# Reading an antibody interface, one substitution at a time

The target is the suppressor of kinetochore protein mutant from Alveolata, possibly one domain of it. The binder is an antibody Fv, written with H: for the heavy chain and L: for the light chain.

Target sequence: MSDDAAAVKVRTSDGVVVSIPLKAACFSILVKNMVDDASGSINDEEIPLPNVSSKILNKVVQWCEYHVNNPVSVINKPLKMGGRLRDNGVSEWDDKFLELPEKELFDVMLAANFMDIKPLLELCCASLFI

Starting binder: VH: DVQLQESGPSLVKPSQTLSLTCSVTGDPLSAALLSWIRKFPGNRLEYMGFVSRRGSTEYNPSLKSRISITRDTSKNQYYLDLNSVTTEDTATYYCANFFLNYWGQGTLVTVSA VL: DIVLTQSPATLSVTPGNSVSLSCRASQSIGLNLHWYQQKSHESPRLLIKYATRRMSGIPSRFSGSGSGTDFTLSINSVETEDFGMYFCQQQKSLLGTFGGGTKLEIK

Structure prediction before any mutation:
């Protein structure tokens, strides 16, 4: 398999098996470490993600796939209290992505924390803070 | 890199309101969702609630009629008010971030006549 | 509500011996179980997140296992600085809950 065809299978909390392109999956340090440890047998294994539903995983994967080819925004620091995300260096795409119902934004934040996707976690925290 | 510090009275009389402040220094993203936790004599921990920048709050149902968690973003401060206290509210009170990996040092509040 | 039951309530151990601390959840919480240490006059310290993932700076003698409803914190070759309280905490719900704690004390 070429690098473009490489994928990782995960099993969500609701039992759904999701295939994630390897480059997108590697935004997750949790998944990346499991791929690195598997030493060439990862295609046959389902990585359990018992903390993440398929609905929320699809949102996370959407973010990861976009950023494979688009650099992640660097949030300006120090963060301006009471400002908008755009005032803190967040791109229009990421700003739009974070336009979620508050419960869904919390769920994405929890998933990013579980999967160790630090840049997504920071964006979620900034959105909930501002 | 964030530091959290609780402040407020150490002694409160029954039926009064317990009021505490959490002061945040350092990166505000690390404490974006600020939580209050208390530890009773006998070492039981209770998650009291949290508040976000958007003003959304979630409160422990057992406290919901008595608790208020608020914030003042201009001062980087968060507040806990617990109304109508009894001796059963004697505890060490902590502020912490939502994921509970950054904690203040705690402040003991005794409720006594 | 999700109830966490820790056992034993107190565990007396001679330094150098190994111990296991139990945390049981009243319903499945997946991997949403975290372990804290609290020594006298200190704030709680996160040892292990998500059942098995040791935090940076935590000695390798600490390890966690389990999923669903049954979780274990293991301390291999207990050292004198390890004595204190140990709590499990779940965060599957937005307002997490804590176990009743296990006091680890010198025998």
């Amino acid at each position: 398999m070429s690098d473009d065809a490489a994928a990782v299978k995960v099993r969500t909390s609701d039992g759904v098996v999701v295939s994630i392109p390897l480059k997108a999956a590697c935004f997750s340090i949790l998944v990346k470490n499991m791929v690195d440890d598997a030493s060439g047998s990862i295609n046959d294994e389902e990585i359990p993600l018992p903390n993440v539903s398929s609905k929320i995983l699809n949102k996370v994967v959407q973010w990861c796939e976009y950023h494979v080819n688009n650099p992640v925004s660097v949030i300006n620091k120090p963060l301006k209290m009471g400002g908008r995300l755009r005032d803190n260096g967040v791109s229009e795409w990421d700003d739009k992505f974070l336009e979620l119902p508050e419960k869904e934004l919390f769920d994405v934040m929890l998933a990013a924390n579980f999967m160790d996707i630090k840049p997504l976690l920071e964006l979620c925290c900034a959105s909930l803070f501002i | 890199d964030v530091q959290l510090q609780e402040s407020g009275p150490s002694l409160v009389k029954p039926s009064q309101t317990l009021s505490l402040t959490c002061s945040v220094t350092g990166d505000p993203l690390s404490a974006a969702l600020l939580s209050w936790i208390r530890k009773f004599p006998g070492n039981r921990l209770e998650y009291m609630g949290f508040v976000s920048r958007r003003g959304s709050t979630e409160y422990n149902p057992s406290l919901k009629s008595r608790i208020s968690i608020t914030r003042d973003t201009s001062k980087n401060q968060y507040y806990l008010d617990l109304n109508s206290v009894t001796t059963e509210d004697t505890a060490t009170y902590y502020c912490a971030n939502f994921f509970l990996n950054y904690w203040g040092q705690g402040t003991l509040v005794t409720v006594s006549a | 509500d999700i109830v966490l039951t820790q056992s034993p309530a107190t565990l007396s151990v001679t330094p150098g011996n190994s111990v296991s601390l139990s945390c049981r959840a009243s319903q499945s919480i997946g991997l949403n179980l975290h372990w804290y240490q609290q020594k006298s006059h200190e704030s709680p310290r996160l040892l292990i997140k998500y059942a098995t993932r040791r935090m940076s700076g935590i000695p390798s003698r600490f390890s966690g296992s389990g999923s669903g409803t049954d979780f274990t914190l293991s301390i291999n070759s207990v050292e004198t600085e390890d004595f204190g309280m140990y709590f499990c905490q779940q965060q599957k719900s937005l307002l997490g809950t804590f176990g009743g704690g296990t006091k680890l004390e010198i025998k």

Residues are numbered sequentially along each chain. The structures and the verdicts on binding alike come from computer prediction, not from measurement.

The site is mostly greasy. Target Phe106, Met109, Leu110, Phe114, Leu128 and Phe129 offer nonpolar surface, with charged residues around them: Glu102, Asp116 and Glu122 are acidic, Lys77 basic. In the starting model, H:Phe98 and H:Phe99 of CDR-H3 cover the helix around target Met109 and Leu110, while the light chain holds target Asn113, Phe114 and Asp116. Each step below changes the best design so far, called the parent.

## 1. L:p.Arg53Gln

What happens when a charged side chain in CDR-L2 becomes a neutral polar one? L:Arg53 packs against target Leu30 and Phe114, hydrogen-bonds to the backbone of Phe114 and forms a salt bridge with Asp116.

Result: the substitution is expected to enhance affinity, and it becomes the new parent. L:Gln53 keeps the hydrogen bond to Phe114 and the contact with Leu30, but gives up the salt bridge. That loss may be affordable because L:Lys49 still pairs with Asp116.

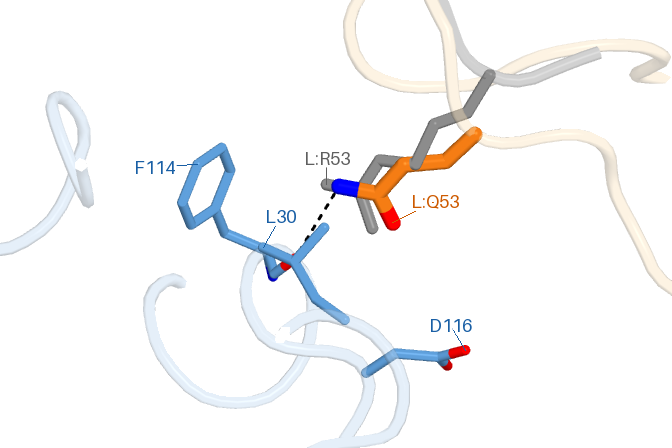
Close-up of L:p.Arg53Gln with target Leu30, Phe114 and Asp116; the old side chain is gray, the new one orange and the target's residues blue. Only one of the repeated predictions is pictured each time, with dashes for its possible hydrogen bonds; only those that persist from model to model count as bonds in the text.

## 2. H:p.Arg54Lys

Does it matter which positive side chain sits at this CDR-H2 position? In the parent, H:Arg54 makes only slight contact with target Glu102.

Result: the computed binding is essentially unchanged, so the parent stays. H:Lys54 has no lasting contact with the target. The charge is the same and there was little contact to lose, which probably explains the tie.

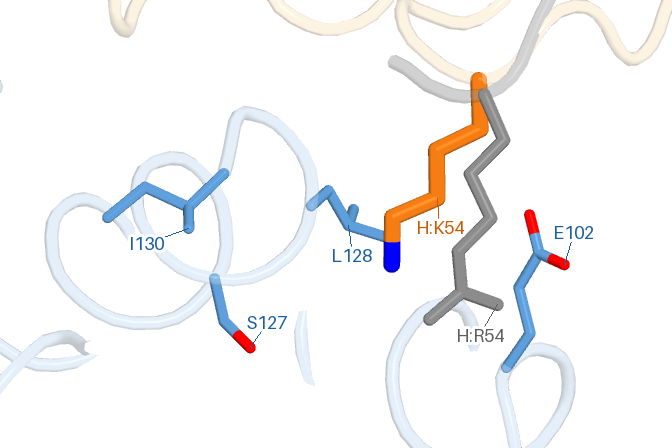
Close-up of H:p.Arg54Lys with target Glu102, Ser127, Leu128 and Ile130.

## 3. L:p.Tyr50Thr

Can a small polar residue stand in for an aromatic one in CDR-L2? L:Tyr50 hydrogen-bonds to target Asn113 and packs against both Asn113 and Phe114.

Result: the variant is predicted to bind far worse, and the parent is kept. The model does not settle on a reliable arrangement, so no new contacts can be read. Threonine is smaller and lacks the ring, so it likely cannot cover Phe114 as tyrosine does.

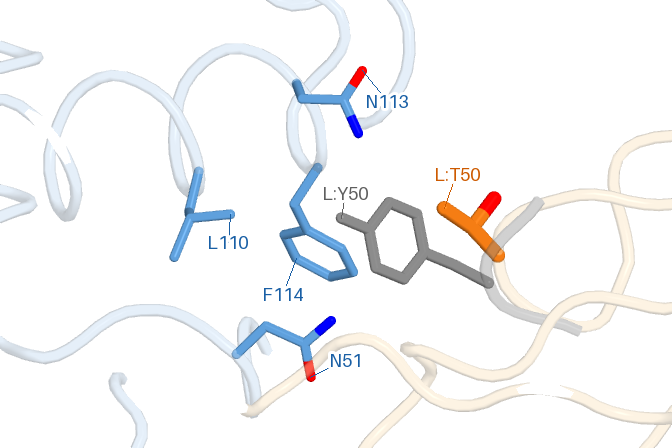
Close-up of L:p.Tyr50Thr with target Asn51, Leu110, Asn113 and Phe114.

## 4. H:p.Ala32Leu

Is there room for a larger nonpolar side chain in CDR-H1? H:Ala32 lies against target Cys125 and Phe129.

Result: no real change in affinity is expected, and the parent stands. H:Leu32 touches Phe129 but no longer Cys125. Nearby, H:Leu33 gains Leu128 and H:Phe50 gains Phe106, while H:Pro28 loses Phe129. H:Arg53 trades a hydrogen bond to the backbone of Phe129 for one to that of Ser127. These gains and losses may roughly cancel.

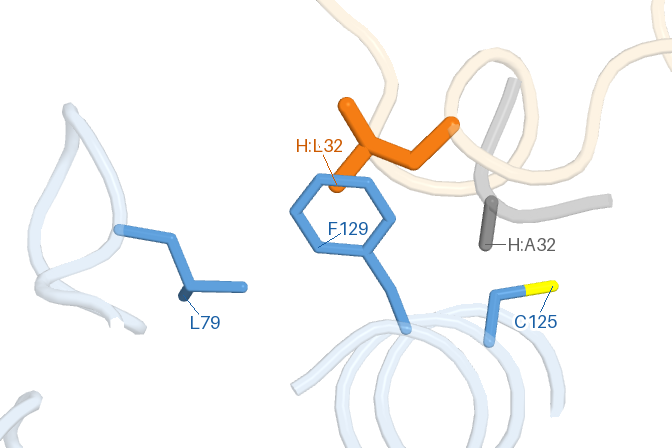
Close-up of H:p.Ala32Leu with target Leu79, Cys125 and Phe129.

## 5. H:p.Leu29Phe/H:p.Ser56Leu/L:p.Lys49Tyr

What do three simultaneous changes do, two of them removing polar or charged groups? In CDR-H1, H:Leu29 packs against target Leu79, Glu122 and Ala126. In CDR-H2, H:Ser56 has a marginal contact with Glu102. In the light-chain framework, L:Lys49 hydrogen-bonds to Asn113, side chain and backbone, and forms a salt bridge with Asp116.

Result: the trio is predicted to destabilize the complex severely, so the parent remains. No trustworthy pose emerges for any of the three new residues. Losing the positive charge opposite Asp116 is a plausible contributor, but the substitutions came together and the blame cannot be divided.

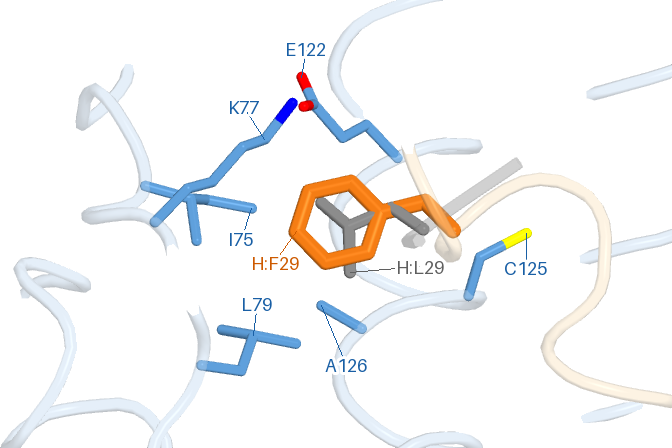
Close-up of H:p.Leu29Phe with target Ile75, Lys77, Leu79, Glu122, Cys125 and Ala126.

## 6. H:p.Arg53Tyr

Can an aromatic ring replace a charged side chain in CDR-H2? H:Arg53 hydrogen-bonds to the backbone of target Phe129 and Ile130 and packs against both.

Result: the variant is expected to be about as strong a binder, and the parent is retained. H:Tyr53 rests on Met81 and Phe129 instead. New nonpolar contact may make up for the lost hydrogen bonds.

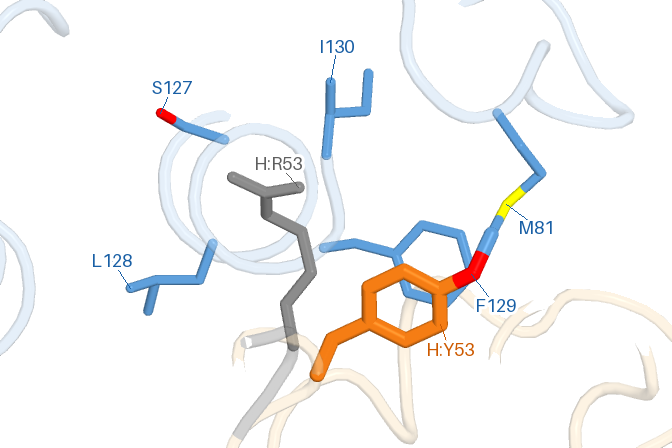
Close-up of H:p.Arg53Tyr with target Met81, Ser127, Leu128, Phe129 and Ile130.

## 7. H:p.Ser56Thr/H:p.Phe99Leu/L:p.Tyr50Gly

How does the interface respond when two aromatic residues shrink and a serine gains a methyl group? H:Ser56 only grazes target Glu102. H:Phe99, in CDR-H3, packs against Met109, Leu110, Asn113 and Leu121. L:Tyr50 holds Asn113 and Phe114 as before.

Result: the combination is predicted to diminish binding, and the parent stays. H:Thr56 gains a hydrogen bond to Glu102, but H:Leu99 keeps only Asn113 and Leu121, and L:Gly50 has little more than a brush with Phe114. Lost aromatic surface is the likely cause, though the shares of the two positions remain unknown.

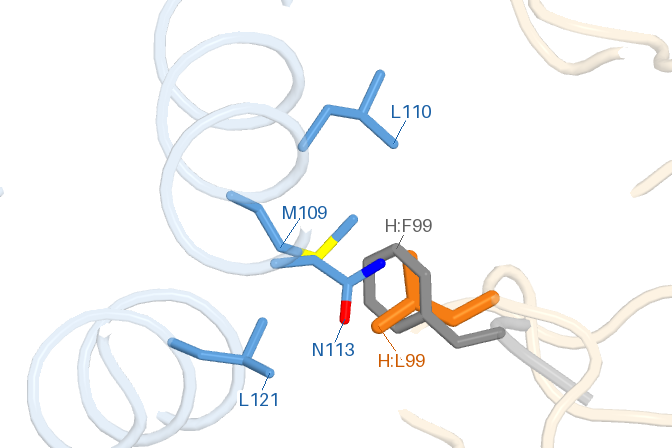
Close-up of H:p.Phe99Leu with target Met109, Leu110, Asn113 and Leu121.

## 8. H:p.Ser56Tyr/H:p.Phe98Met/L:p.Gln53His

What if CDR-H2, CDR-H3 and CDR-L2 each change once? H:Ser56 has its marginal contact with target Glu102, H:Phe98 packs against Phe106 and Leu110, and L:Gln53 touches Leu30 and hydrogen-bonds to the backbone of Phe114.

Result: this variant is expected to be a far weaker binder, so the parent is unchanged. H:Tyr56 adds nothing firm, H:Met98 swaps Leu110 for Met109, and L:His53 moves to Asp116, losing its predecessor's contacts. The lost hydrogen bond may matter, but no single substitution can be held responsible.

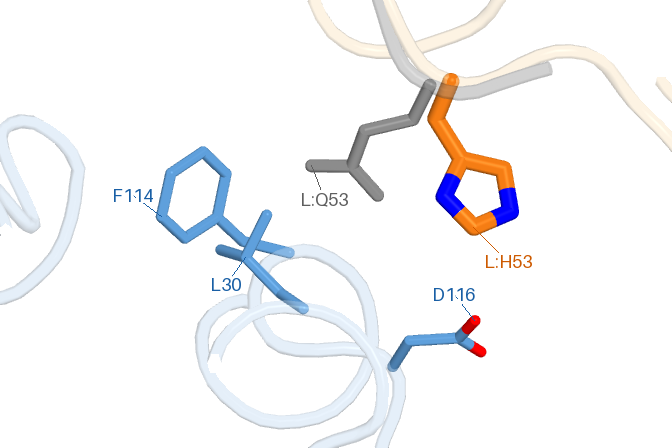
Close-up of L:p.Gln53His with target Leu30, Phe114 and Asp116.

## 9. L:p.Lys49Arg

Are the two long, positive side chains interchangeable beside target Asp116? L:Lys49 has its salt bridge there, plus hydrogen bonds to the side chain and backbone of Asn113.

Result: the swap is predicted to reduce affinity greatly, and the parent is kept. Yet L:Arg49 shows the same contacts as lysine did. They do not explain the drop; arginine's larger head group may fit less well, but that is a guess.

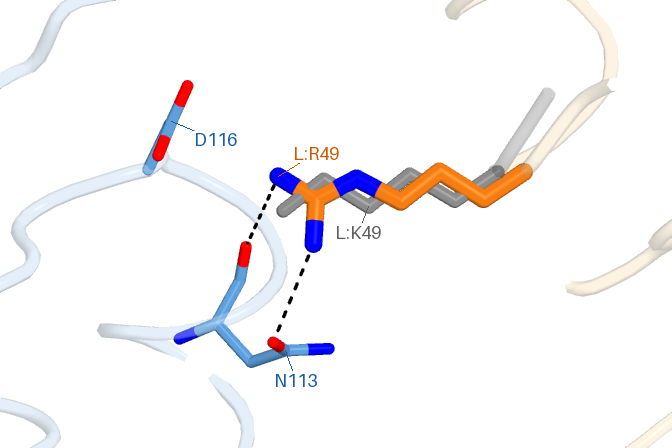
Close-up of L:p.Lys49Arg with target Asn113 and Asp116.

## 10. H:p.Asp27His

Does this edge of CDR-H1 need a negative charge? H:Asp27 forms a salt bridge with target Lys77 and packs against it, but also sits near Glu122, which carries the same charge.

Result: computed affinity barely moves, and the parent stands. H:His27 still packs against Lys77 and hydrogen-bonds to it. Losing the salt bridge may be balanced by easing the repulsion from Glu122.

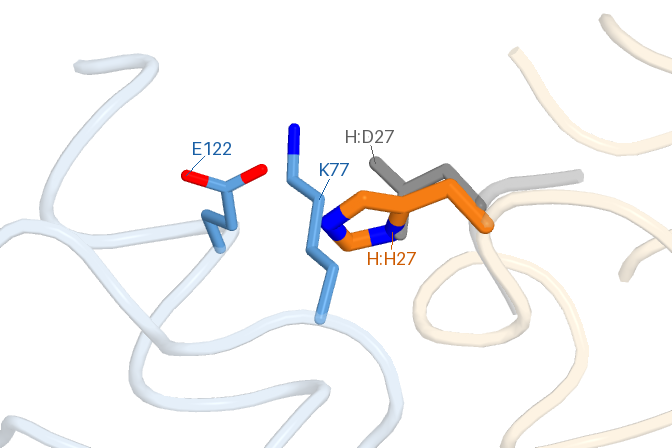
Close-up of H:p.Asp27His with target Lys77 and Glu122.

## 11. H:p.Leu29Ile

Can a rearranged side chain of equal size change anything in CDR-H1? H:Leu29 packs against target Leu79, Glu122 and Ala126.

Result: the substitution is predicted to stabilize the complex, and it is carried forward in a new parent. H:Ile29 touches Ile75, Leu79, Cys125 and Ala126, and H:Ala32 gains Leu128. A nonpolar side chain meeting more nonpolar neighbors is a reasonable explanation.

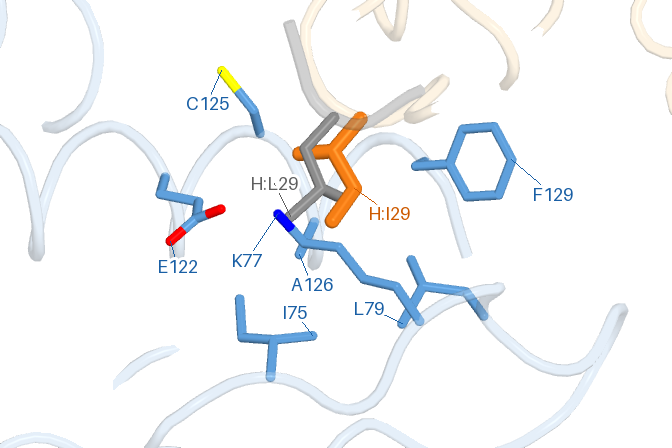
Close-up of H:p.Leu29Ile with target Ile75, Lys77, Leu79, Glu122, Cys125, Ala126 and Phe129.

## 12. H:p.Arg54Tyr

Could an aromatic residue serve at this CDR-H2 position? In the new parent, H:Arg54 packs against target Glu102 and Leu128 and hydrogen-bonds to the backbone of Ser127.

Result: the variant is predicted to bind worse, and the parent stays. H:Tyr54 retains only Glu102, although H:Arg53 picks up Leu128. Tyrosine brings no positive charge to the acidic Glu102, a likely part of the loss.

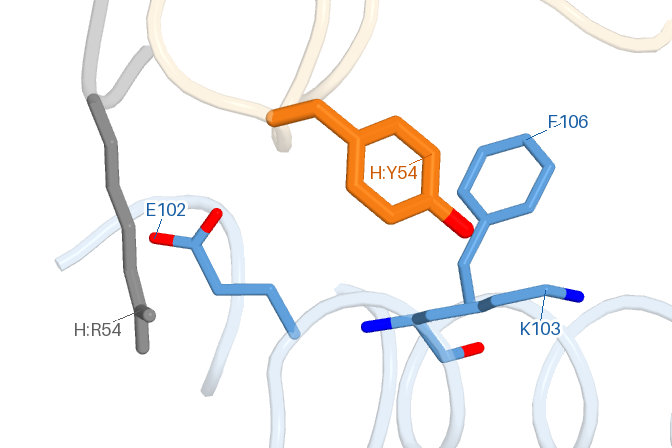
Close-up of H:p.Arg54Tyr, the old binder laid onto the new pose, with target Glu102, Lys103 and Phe106.

## 13. H:p.Ser30Lys/H:p.Ala32Pro/H:p.Arg53Asn

What follows when three heavy-chain positions change at once? In CDR-H1, H:Ser30 has no lasting contact, while H:Ala32 packs against target Cys125, Leu128 and Phe129. In CDR-H2, H:Arg53 packs against Phe129 and hydrogen-bonds to its backbone.

Result: the trio is predicted to boost binding and becomes the parent. H:Lys30 forms a salt bridge with Glu122, despite lying near the like-charged Lys77. H:Pro32 keeps all of alanine's contacts. H:Asn53 keeps the hydrogen bond and the packing on Phe129 and adds Met81, which H:Thr73 now touches too. The new salt bridge may help, but the gain belongs to the set.

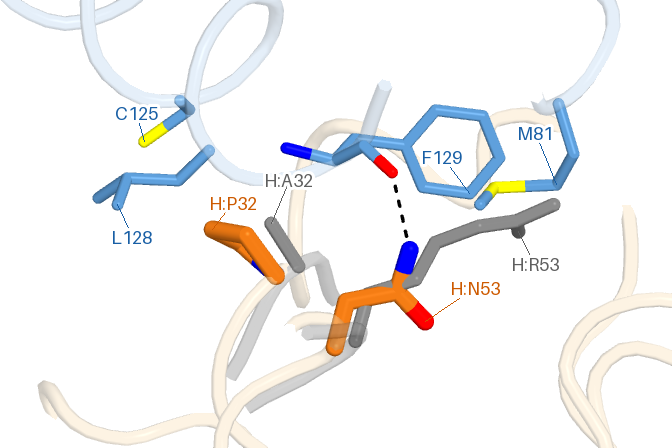
Close-up of H:p.Ala32Pro and H:p.Arg53Asn with target Met81, Cys125, Leu128 and Phe129.

## 14. H:p.Arg54Tyr

Does the altered surrounding change how tyrosine fares here? H:Arg54 again packs against target Glu102 and Leu128 and hydrogen-bonds to the backbone of Ser127.

Result: binding is predicted to be far weaker, so the parent is kept. H:Tyr54 touches only Glu102, and H:Ser52 loses its hydrogen bond to that same residue. The missing positive charge again offers a likely reason.

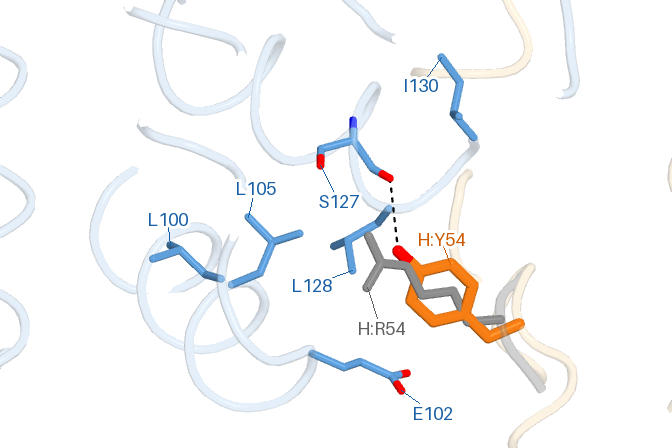
Close-up of H:p.Arg54Tyr with target Leu100, Glu102, Leu105, Ser127, Leu128 and Ile130.

## 15. H:p.Ile29Val

Is a slightly smaller nonpolar side chain enough in CDR-H1? H:Ile29 now packs against target Lys77, Leu79, Glu122, Ala126 and Phe129.

Result: the two versions are expected to bind about equally well, and the parent remains. H:Val29 keeps Leu79, Ala126 and Phe129, while H:Lys30 loses its salt bridge with Glu122. The retained nonpolar contacts may be what counts most.

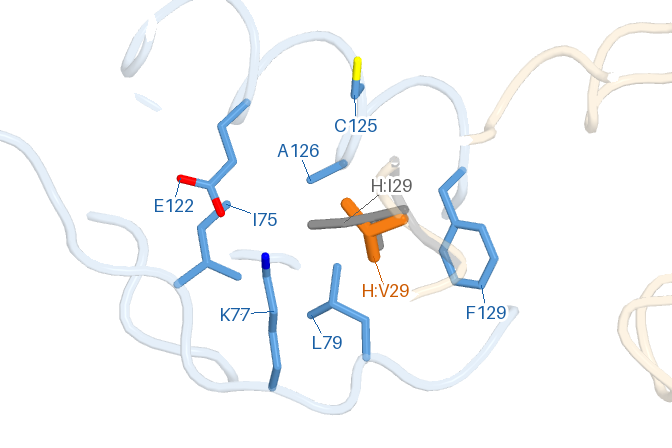
Close-up of H:p.Ile29Val with target Ile75, Lys77, Leu79, Glu122, Cys125, Ala126 and Phe129.

## 16. H:p.Arg54Lys

Will lysine do in the current parent, where arginine is more engaged? H:Arg54 packs against target Glu102 and Leu128 and hydrogen-bonds to the backbone of Ser127.

Result: the complex is predicted to be neither more nor less stable, and the parent holds. H:Lys54 keeps both packing contacts and hydrogen-bonds to the backbone of Ile130 instead, though H:Ser52 loses its bond to Glu102. Keeping the positive charge near Glu102 probably helps.

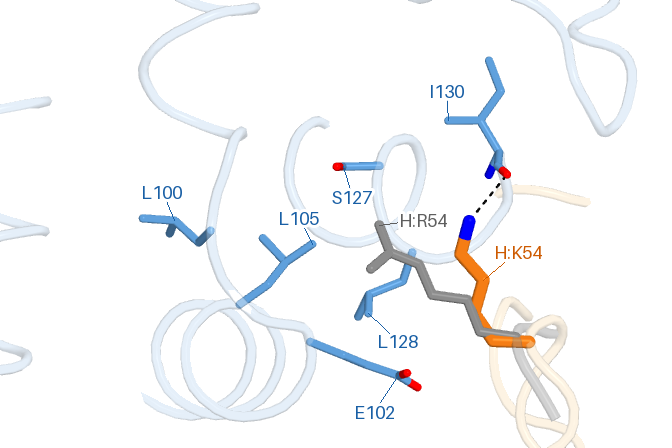
Close-up of H:p.Arg54Lys with target Leu100, Glu102, Leu105, Ser127, Leu128 and Ile130.

## The final design

The overall best is the parent from step 13. It carries L:p.Arg53Gln, H:p.Leu29Ile, H:p.Ser30Lys, H:p.Ala32Pro and H:p.Arg53Asn, and is predicted to bind far better than the starting design.

Final binder: VH: DVQLQESGPSLVKPSQTLSLTCSVTGDPIKAPLLSWIRKFPGNRLEYMGFVSNRGSTEYNPSLKSRISITRDTSKNQYYLDLNSVTTEDTATYYCANFFLNYWGQGTLVTVSA VL: DIVLTQSPATLSVTPGNSVSLSCRASQSIGLNLHWYQQKSHESPRLLIKYATQRMSGIPSRFSGSGSGTDFTLSINSVETEDFGMYFCQQQKSLLGTFGGGTKLEIK

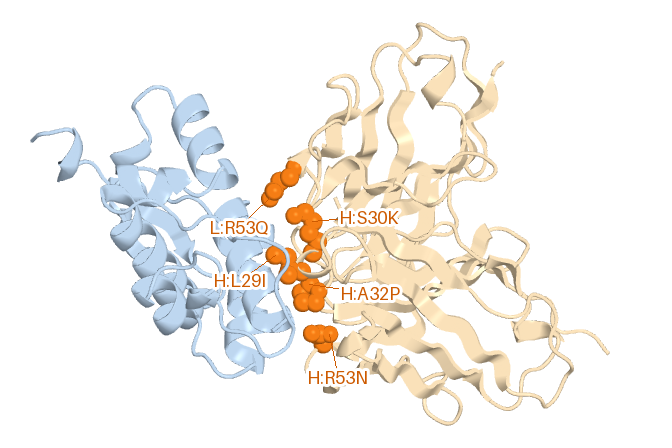
The whole final complex, with the target pale blue, the binder pale orange and the side chains that differ from the start as orange spheres.

## What this target wants from a binder

The predictions favor an aromatic, nonpolar center with well-placed charges around it. Tyrosine at L:50 suits target Asn113 and Phe114; threonine alone is heavily penalized. Phenylalanines at H:98 and H:99 cover the greasy helix, but they were replaced only alongside other residues, so their individual worth is less certain.

At H:29, a compact, branched nonpolar residue is favored: isoleucine over leucine, with valine about equal to isoleucine. H:32 accepts alanine or leucine equally, and proline within a successful set. H:53 is tolerant, and its arginine, tyrosine and asparagine all keep contact with Phe129.

Charge needs more care. Lysine at L:49 is strongly preferred beside Asp116, even over arginine. H:54 wants a positive side chain near Glu102, either arginine or lysine, and tyrosine is best avoided. H:27 can meet Lys77 as aspartate or histidine. Lysine at H:30 may help through Glu122, though it was never tested alone. At L:53, neutral glutamine is favored over arginine, so more charge is not always better.